A phenylalanine on a β-strand lay at the centre of this site on a thioesterase from Azospirillum sp. TSA6c, with further strands and a helical flank nearby. The binder was a helical miniprotein of 93 residues. Every structure and binding outcome described here was computed, and none was measured.

Target sequence: MKLSAQETMAELIRFPWEPELQDARDLTPFVARIEKLEDLCGIRIGGISAHLDSVTADGLHFVKMMAEVTGLAGLGQVLDASVTVQCVAYDAAGRIVGVADEMLWQSGFRGMHALSVNLFCQAKPERFVIFPRK

Starting binder: SEEEEREVEEFLREARRVAEEVREAMRRGDEERAERLLRAFIREFEEKLKNPSFARALFRYLNRGQSGSFSEREREDIIEVVKHALLALFRRA

In the starting model, the binder's third and fourth helices gathered around that phenylalanine, target F120. Each variant carried one binder substitution and was compared with the parent, the best design up to that point.

## Variant 1: L87P

Binder L87, in helix 4, rested against the target's strand residues S54 and T56. As far as predicted binding went, L87P was severely detrimental. No reliable bound arrangement emerged. Proline lacks a backbone amide hydrogen, so it probably distorted the helix as well as removing the leucine's packing.

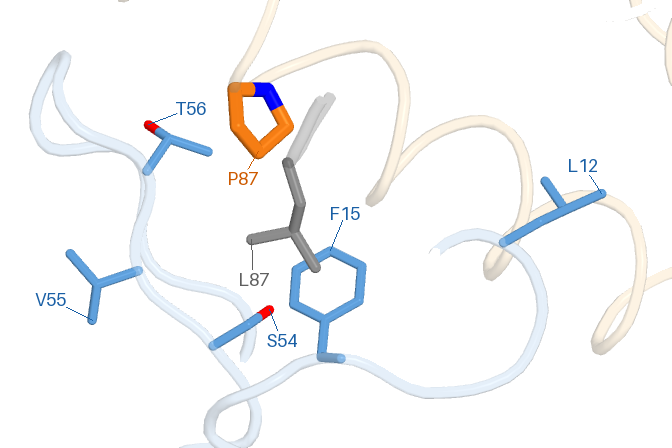
L87P near target L12, F15, S54, V55 and T56, with the old side chain gray, the new one orange and target residues blue. Only one of the repeated predictions is pictured each time, with dashes for its possible hydrogen bonds; the text goes by what most predictions agree on, which may be fewer bonds.

## Variant 2: G65K

Binder G65, in a loop, formed a backbone-to-backbone hydrogen bond with target D101. The prediction marked G65K as a much worse binder, and its position on the target was uncertain. Although lysine might have paired with the aspartate, the close backbone approach probably depended on glycine's small size or flexibility.

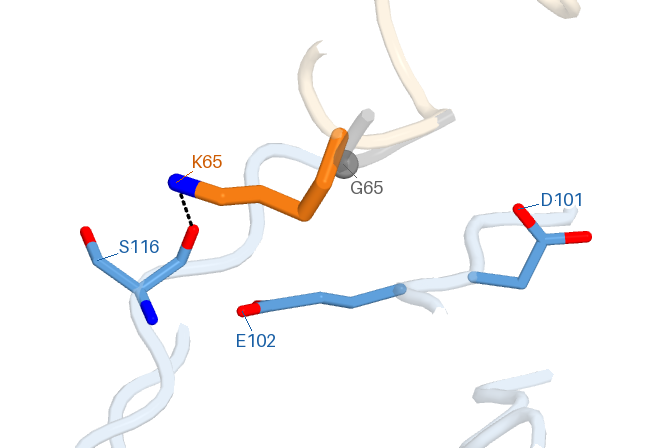
G65K beside target D101, E102 and S116.

## Variant 3: G65Y

Tyrosine next replaced the same glycine, the backbone partner of target D101. The modelled interface of G65Y was far poorer than the parent's, again without a dependable placement. Similar results from charged and aromatic side chains suggested a problem of space or backbone geometry.

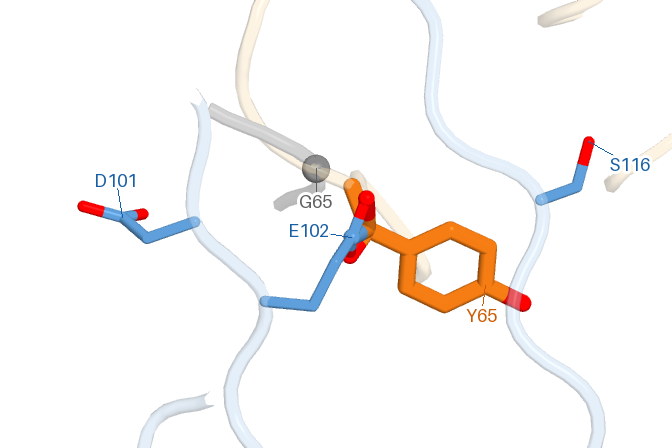
G65Y beside target D101, E102 and S116.

## Variant 4: R64M

The binder's loop residue R64 only grazed target D101. Carrying R64M, the binder was predicted to interact more weakly than the parent. It could not be placed with confidence. So faint a contact explained little, although arginine's positive charge may have favored an approach to the acidic D101.

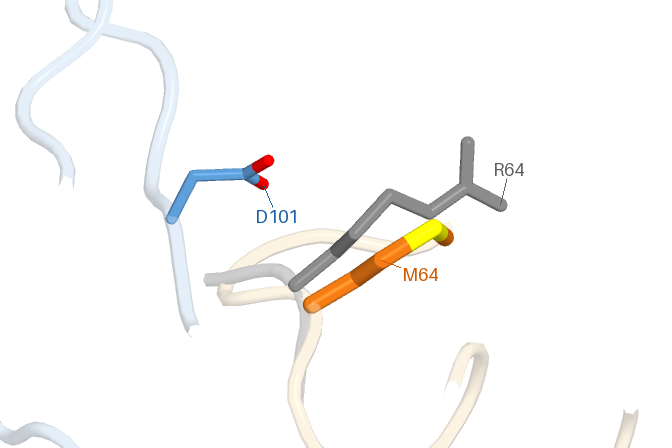
R64M beside target D101.

## Variant 5: L62V

Binder L62, in helix 3, lay against the ring of target F120. Computed binding of L62V was far weaker than the parent's, and no convincing complex formed. Valine is shorter and branches close to the backbone, so it may have fallen short of the ring while also suiting the helix less well.

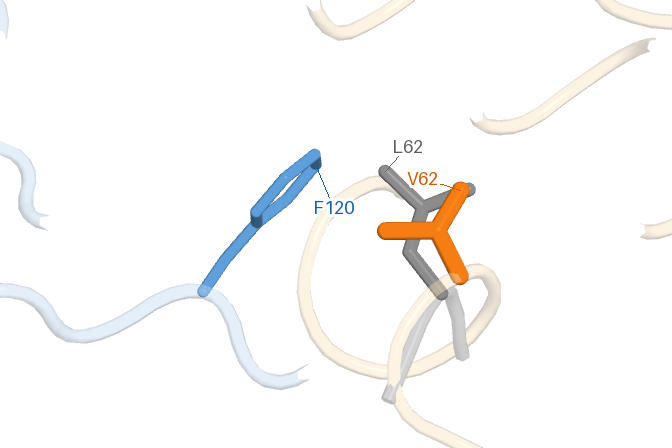
L62V beside target F120.

## Variant 6: F90I

Binder F90, at the end of helix 4, contacted target T56 and D58 and hydrogen-bonded to A57 through the backbone. F90I was highly detrimental to predicted binding. The model offered no trustworthy binding position. Isoleucine kept the hydrophobic character, but its β-branched shape may have fitted poorly there.

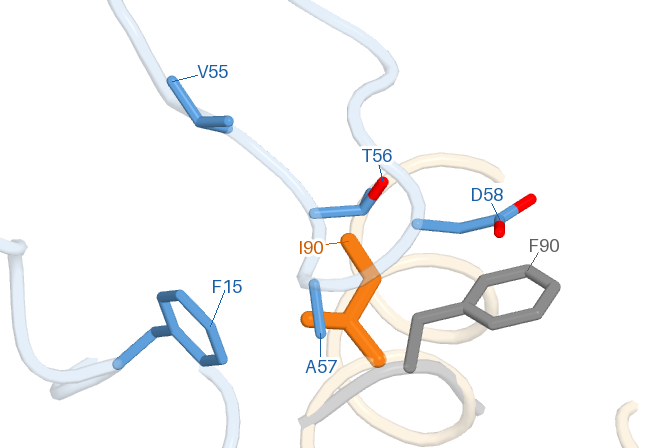
F90I, laid onto the earlier design's pose, near target F15, V55, T56, A57 and D58.

## Variant 7: R91G

Binder R91, just beyond helix 4, formed a salt bridge with target E11. R91G was predicted to be a much better binder and became the parent.

The binder shifted, and its G91 and A93 made backbone hydrogen bonds with target A57 and V55, respectively. Binder K83 gained packing with target D53, and L86 with target F62, while I79 left F62 and F90 left target T56. Glycine's flexibility probably let the tail settle along the target's strand, more than repaying the lost salt bridge.

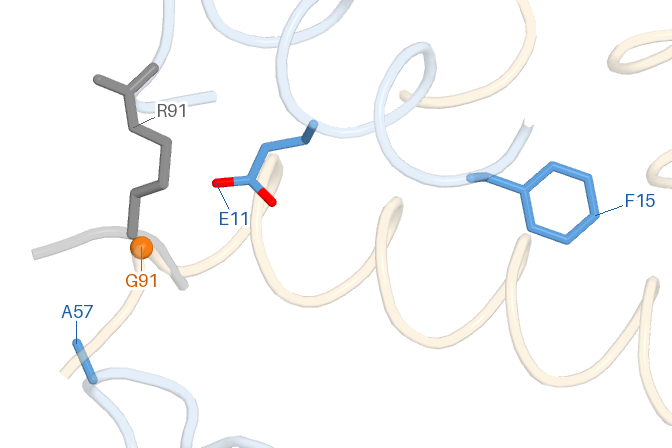
R91G near target E11, F15 and A57.

## Variant 8: E80K

In the new parent, binder E80 on helix 4 touched target F15 and formed a salt bridge with target K64. The predicted interface of E80K was about as good as the parent's, and the substitution was not kept. The lysine met target W17 in a shifted complex, where binder I79 regained target F62 but binder M26 and L38 left target M9. These changes may have offset one another.

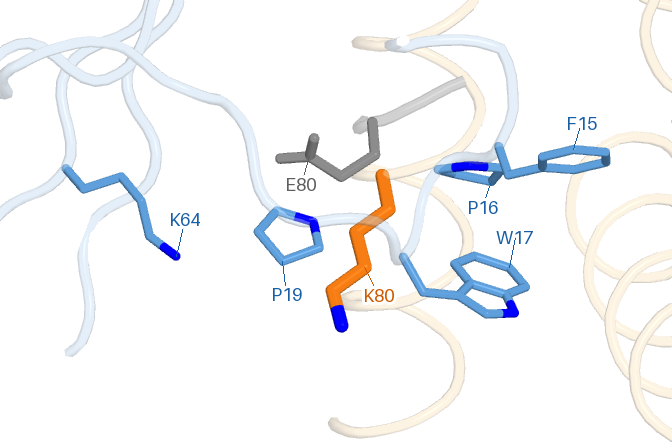
E80K near target F15, P16, W17, P19 and K64.

## Variant 9: E80D

Aspartate preserved the charge of binder E80 but shortened its reach toward target F15 and K64. Carrying E80D, the binder roughly matched the parent in modelled affinity, so the parent stayed. The aspartate made no consistent target contact. Both substitutions at this position thus suggested that the salt bridge contributed little overall.

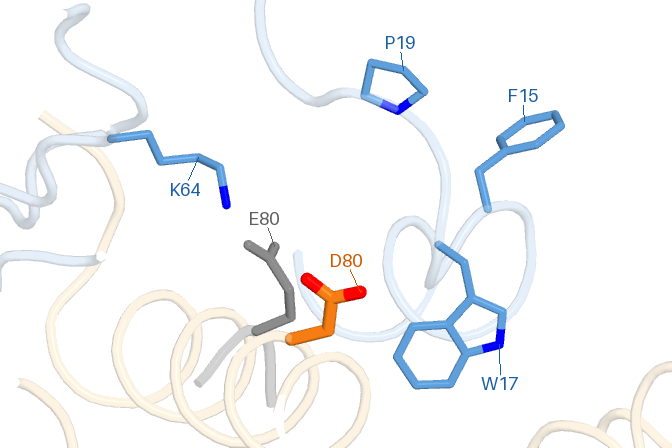
E80D near target F15, W17, P19 and K64.

## Variant 10: R64Y

Binder R64, still only brushing target D101, was changed to tyrosine. Binding of R64Y was computed to be weaker than the parent's. The ring lay against D101, and the binder moved: its A19 and M26 reached target W17, while L38 lost target L12. Methionine and tyrosine both removed a positive charge near an acidic residue, a plausible but unproven common cause.

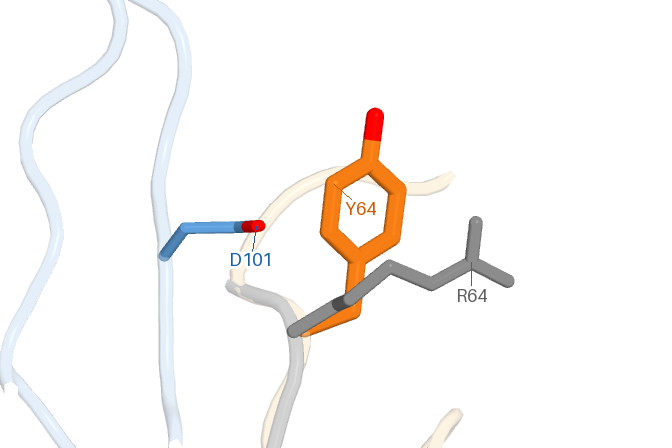
R64Y beside target D101.

## Variant 11: L86S

Binder L86, in helix 4, nestled against target L60 and F62. For predicted binding, L86S was neutral, and it was set aside. Serine made only glancing contact with target T56 and L60, and binder K83 lost its packing with target D53. The contacts did not explain why so much hydrophobic surface could be spared.

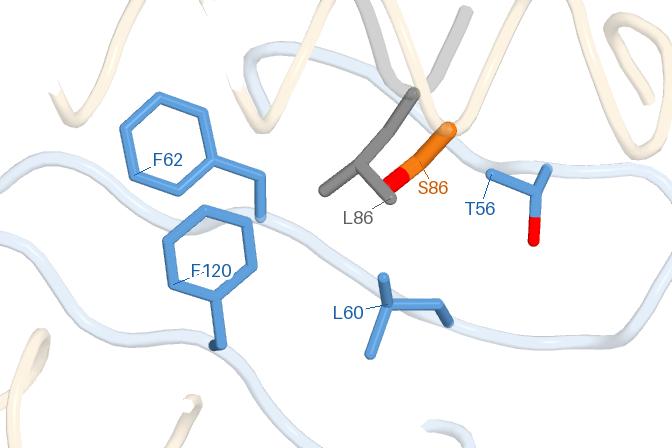
L86S near target T56, L60, F62 and F120.

## Variant 12: F90M

In this parent, binder F90 leaned on target D58. F90M was predicted to be a neutral change and was not adopted. Methionine touched both D58 and T56 of the target. Its flexible, unbranched chain may have fitted where isoleucine had not, although the two were tested in different parents, and the remodelled tail could also have made the position more tolerant.

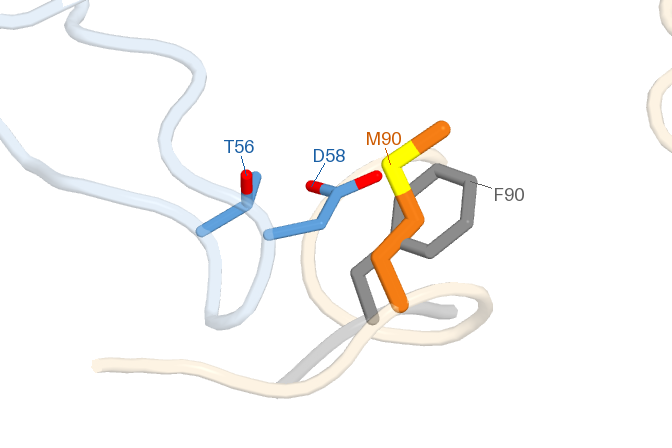
F90M beside target T56 and D58.

## Variant 13: A55R

Binder A55, in helix 3, had no lasting contact with the target. The computed interface of A55R was better than the parent's, and this variant became the new parent. Arginine hydrogen-bonded to Q122 in a target loop, while binder M26 lost target M9. The long side chain probably helped by reaching a polar partner beyond alanine's range.

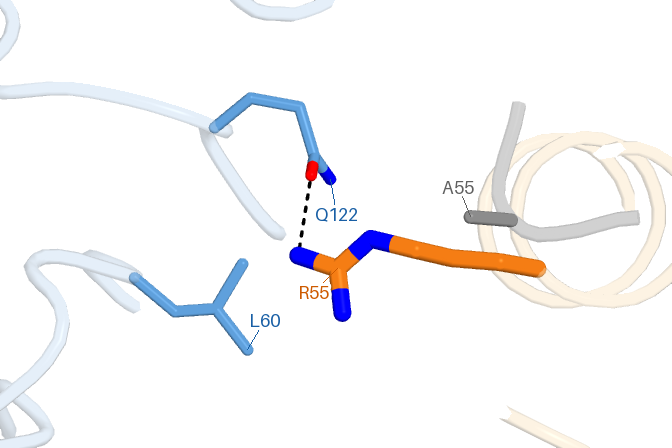
A55R near target L60 and Q122.

## Variant 14: R23L

Binder R23, in helix 1, did not consistently touch the target. With R23L, predicted binding roughly equalled the parent's, so arginine was retained. Leucine found no partner either. The binder nevertheless shifted, its N63 gaining a backbone hydrogen bond with target D101 while R55 lost target Q122 and L86 lost target F120. The bond to Q122 therefore appeared useful but replaceable.

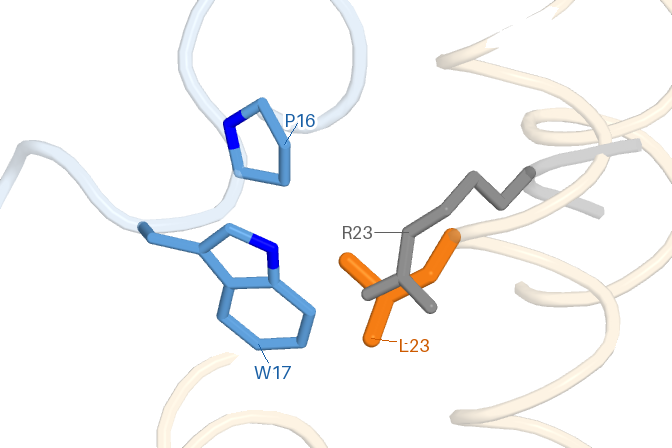
R23L near target P16 and W17.

## Variant 15: I79A

Binder I79, in helix 4, sat against target N118 and F120. I79A was expected to bind more weakly than the parent. Alanine still touched both residues, and binder N63 gained a backbone hydrogen bond with target D101. The loss probably reflected thinner packing, since a methyl group covers much less of an aromatic ring than isoleucine does.

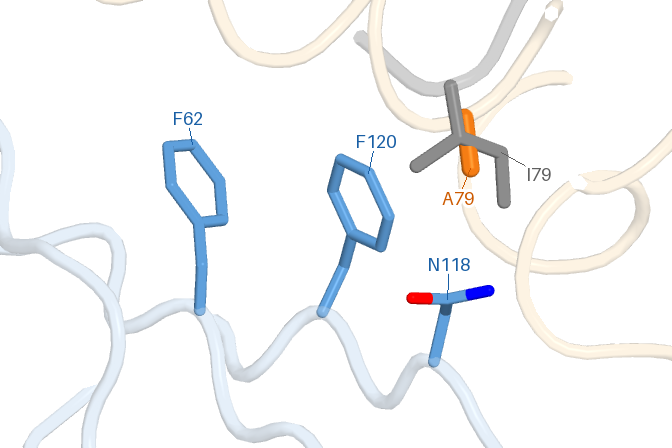
I79A near target F62, N118 and F120.

## Variant 16: E76Y

Binder E76, also in helix 4, hydrogen-bonded to target N118. As for predicted binding, E76Y was neutral, and the parent stood. Tyrosine formed no persistent contact, and binder Q66 lost its packing with target M103. The glutamate's hydrogen bond presumably added little, as is common when water competes for polar groups.

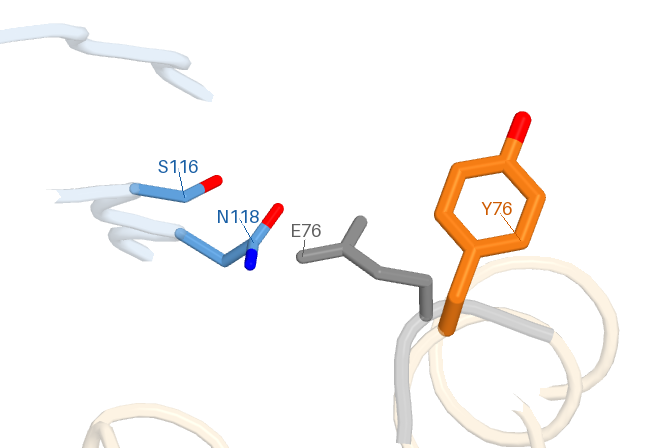
E76Y near target S116 and N118.

## The resulting design

The best design was R91G+A55R. Its interface was modelled with confidence, and its predicted binding was far better than that of the starting binder.

Final binder: SEEEEREVEEFLREARRVAEEVREAMRRGDEERAERLLRAFIREFEEKLKNPSFRRALFRYLNRGQSGSFSEREREDIIEVVKHALLALFGRA

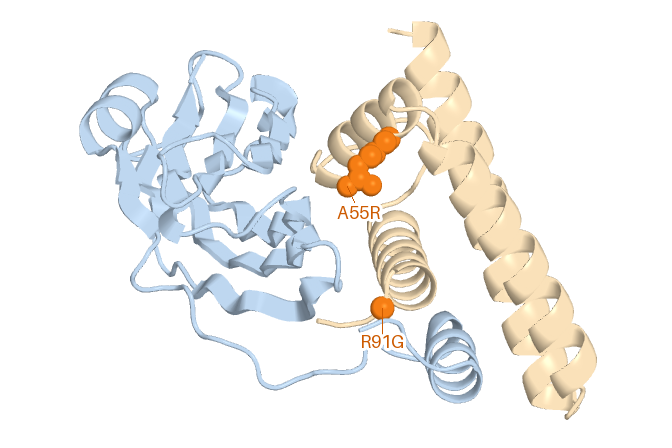
The whole final complex, with the target pale blue, the binder pale orange and the side chains that differed from the start as orange spheres.

The predictions favored substantial hydrophobic side chains around target F120, particularly leucine at binder position 62 and isoleucine at 79. Binder F59 and N63 also surrounded this ring, and K83 formed a salt bridge with target D53, but these three were never varied. Leucine at binder 87 covered target S54 and T56, and phenylalanine or methionine served at 90.

The models also favored backbone hydrogen bonding, with glycine at binder 65 against target D101 and glycine at 91 beside target A57. Arginine was preferred at binder 64, near target D101, and at 55, within reach of target Q122. Binder positions 23, 76, 80 and 86 tolerated the replacements tried. The changes to avoid, by these predictions, were proline at 87, bulk at 65, isoleucine at 90, loss of the arginine at 64 and smaller side chains at 62 or 79.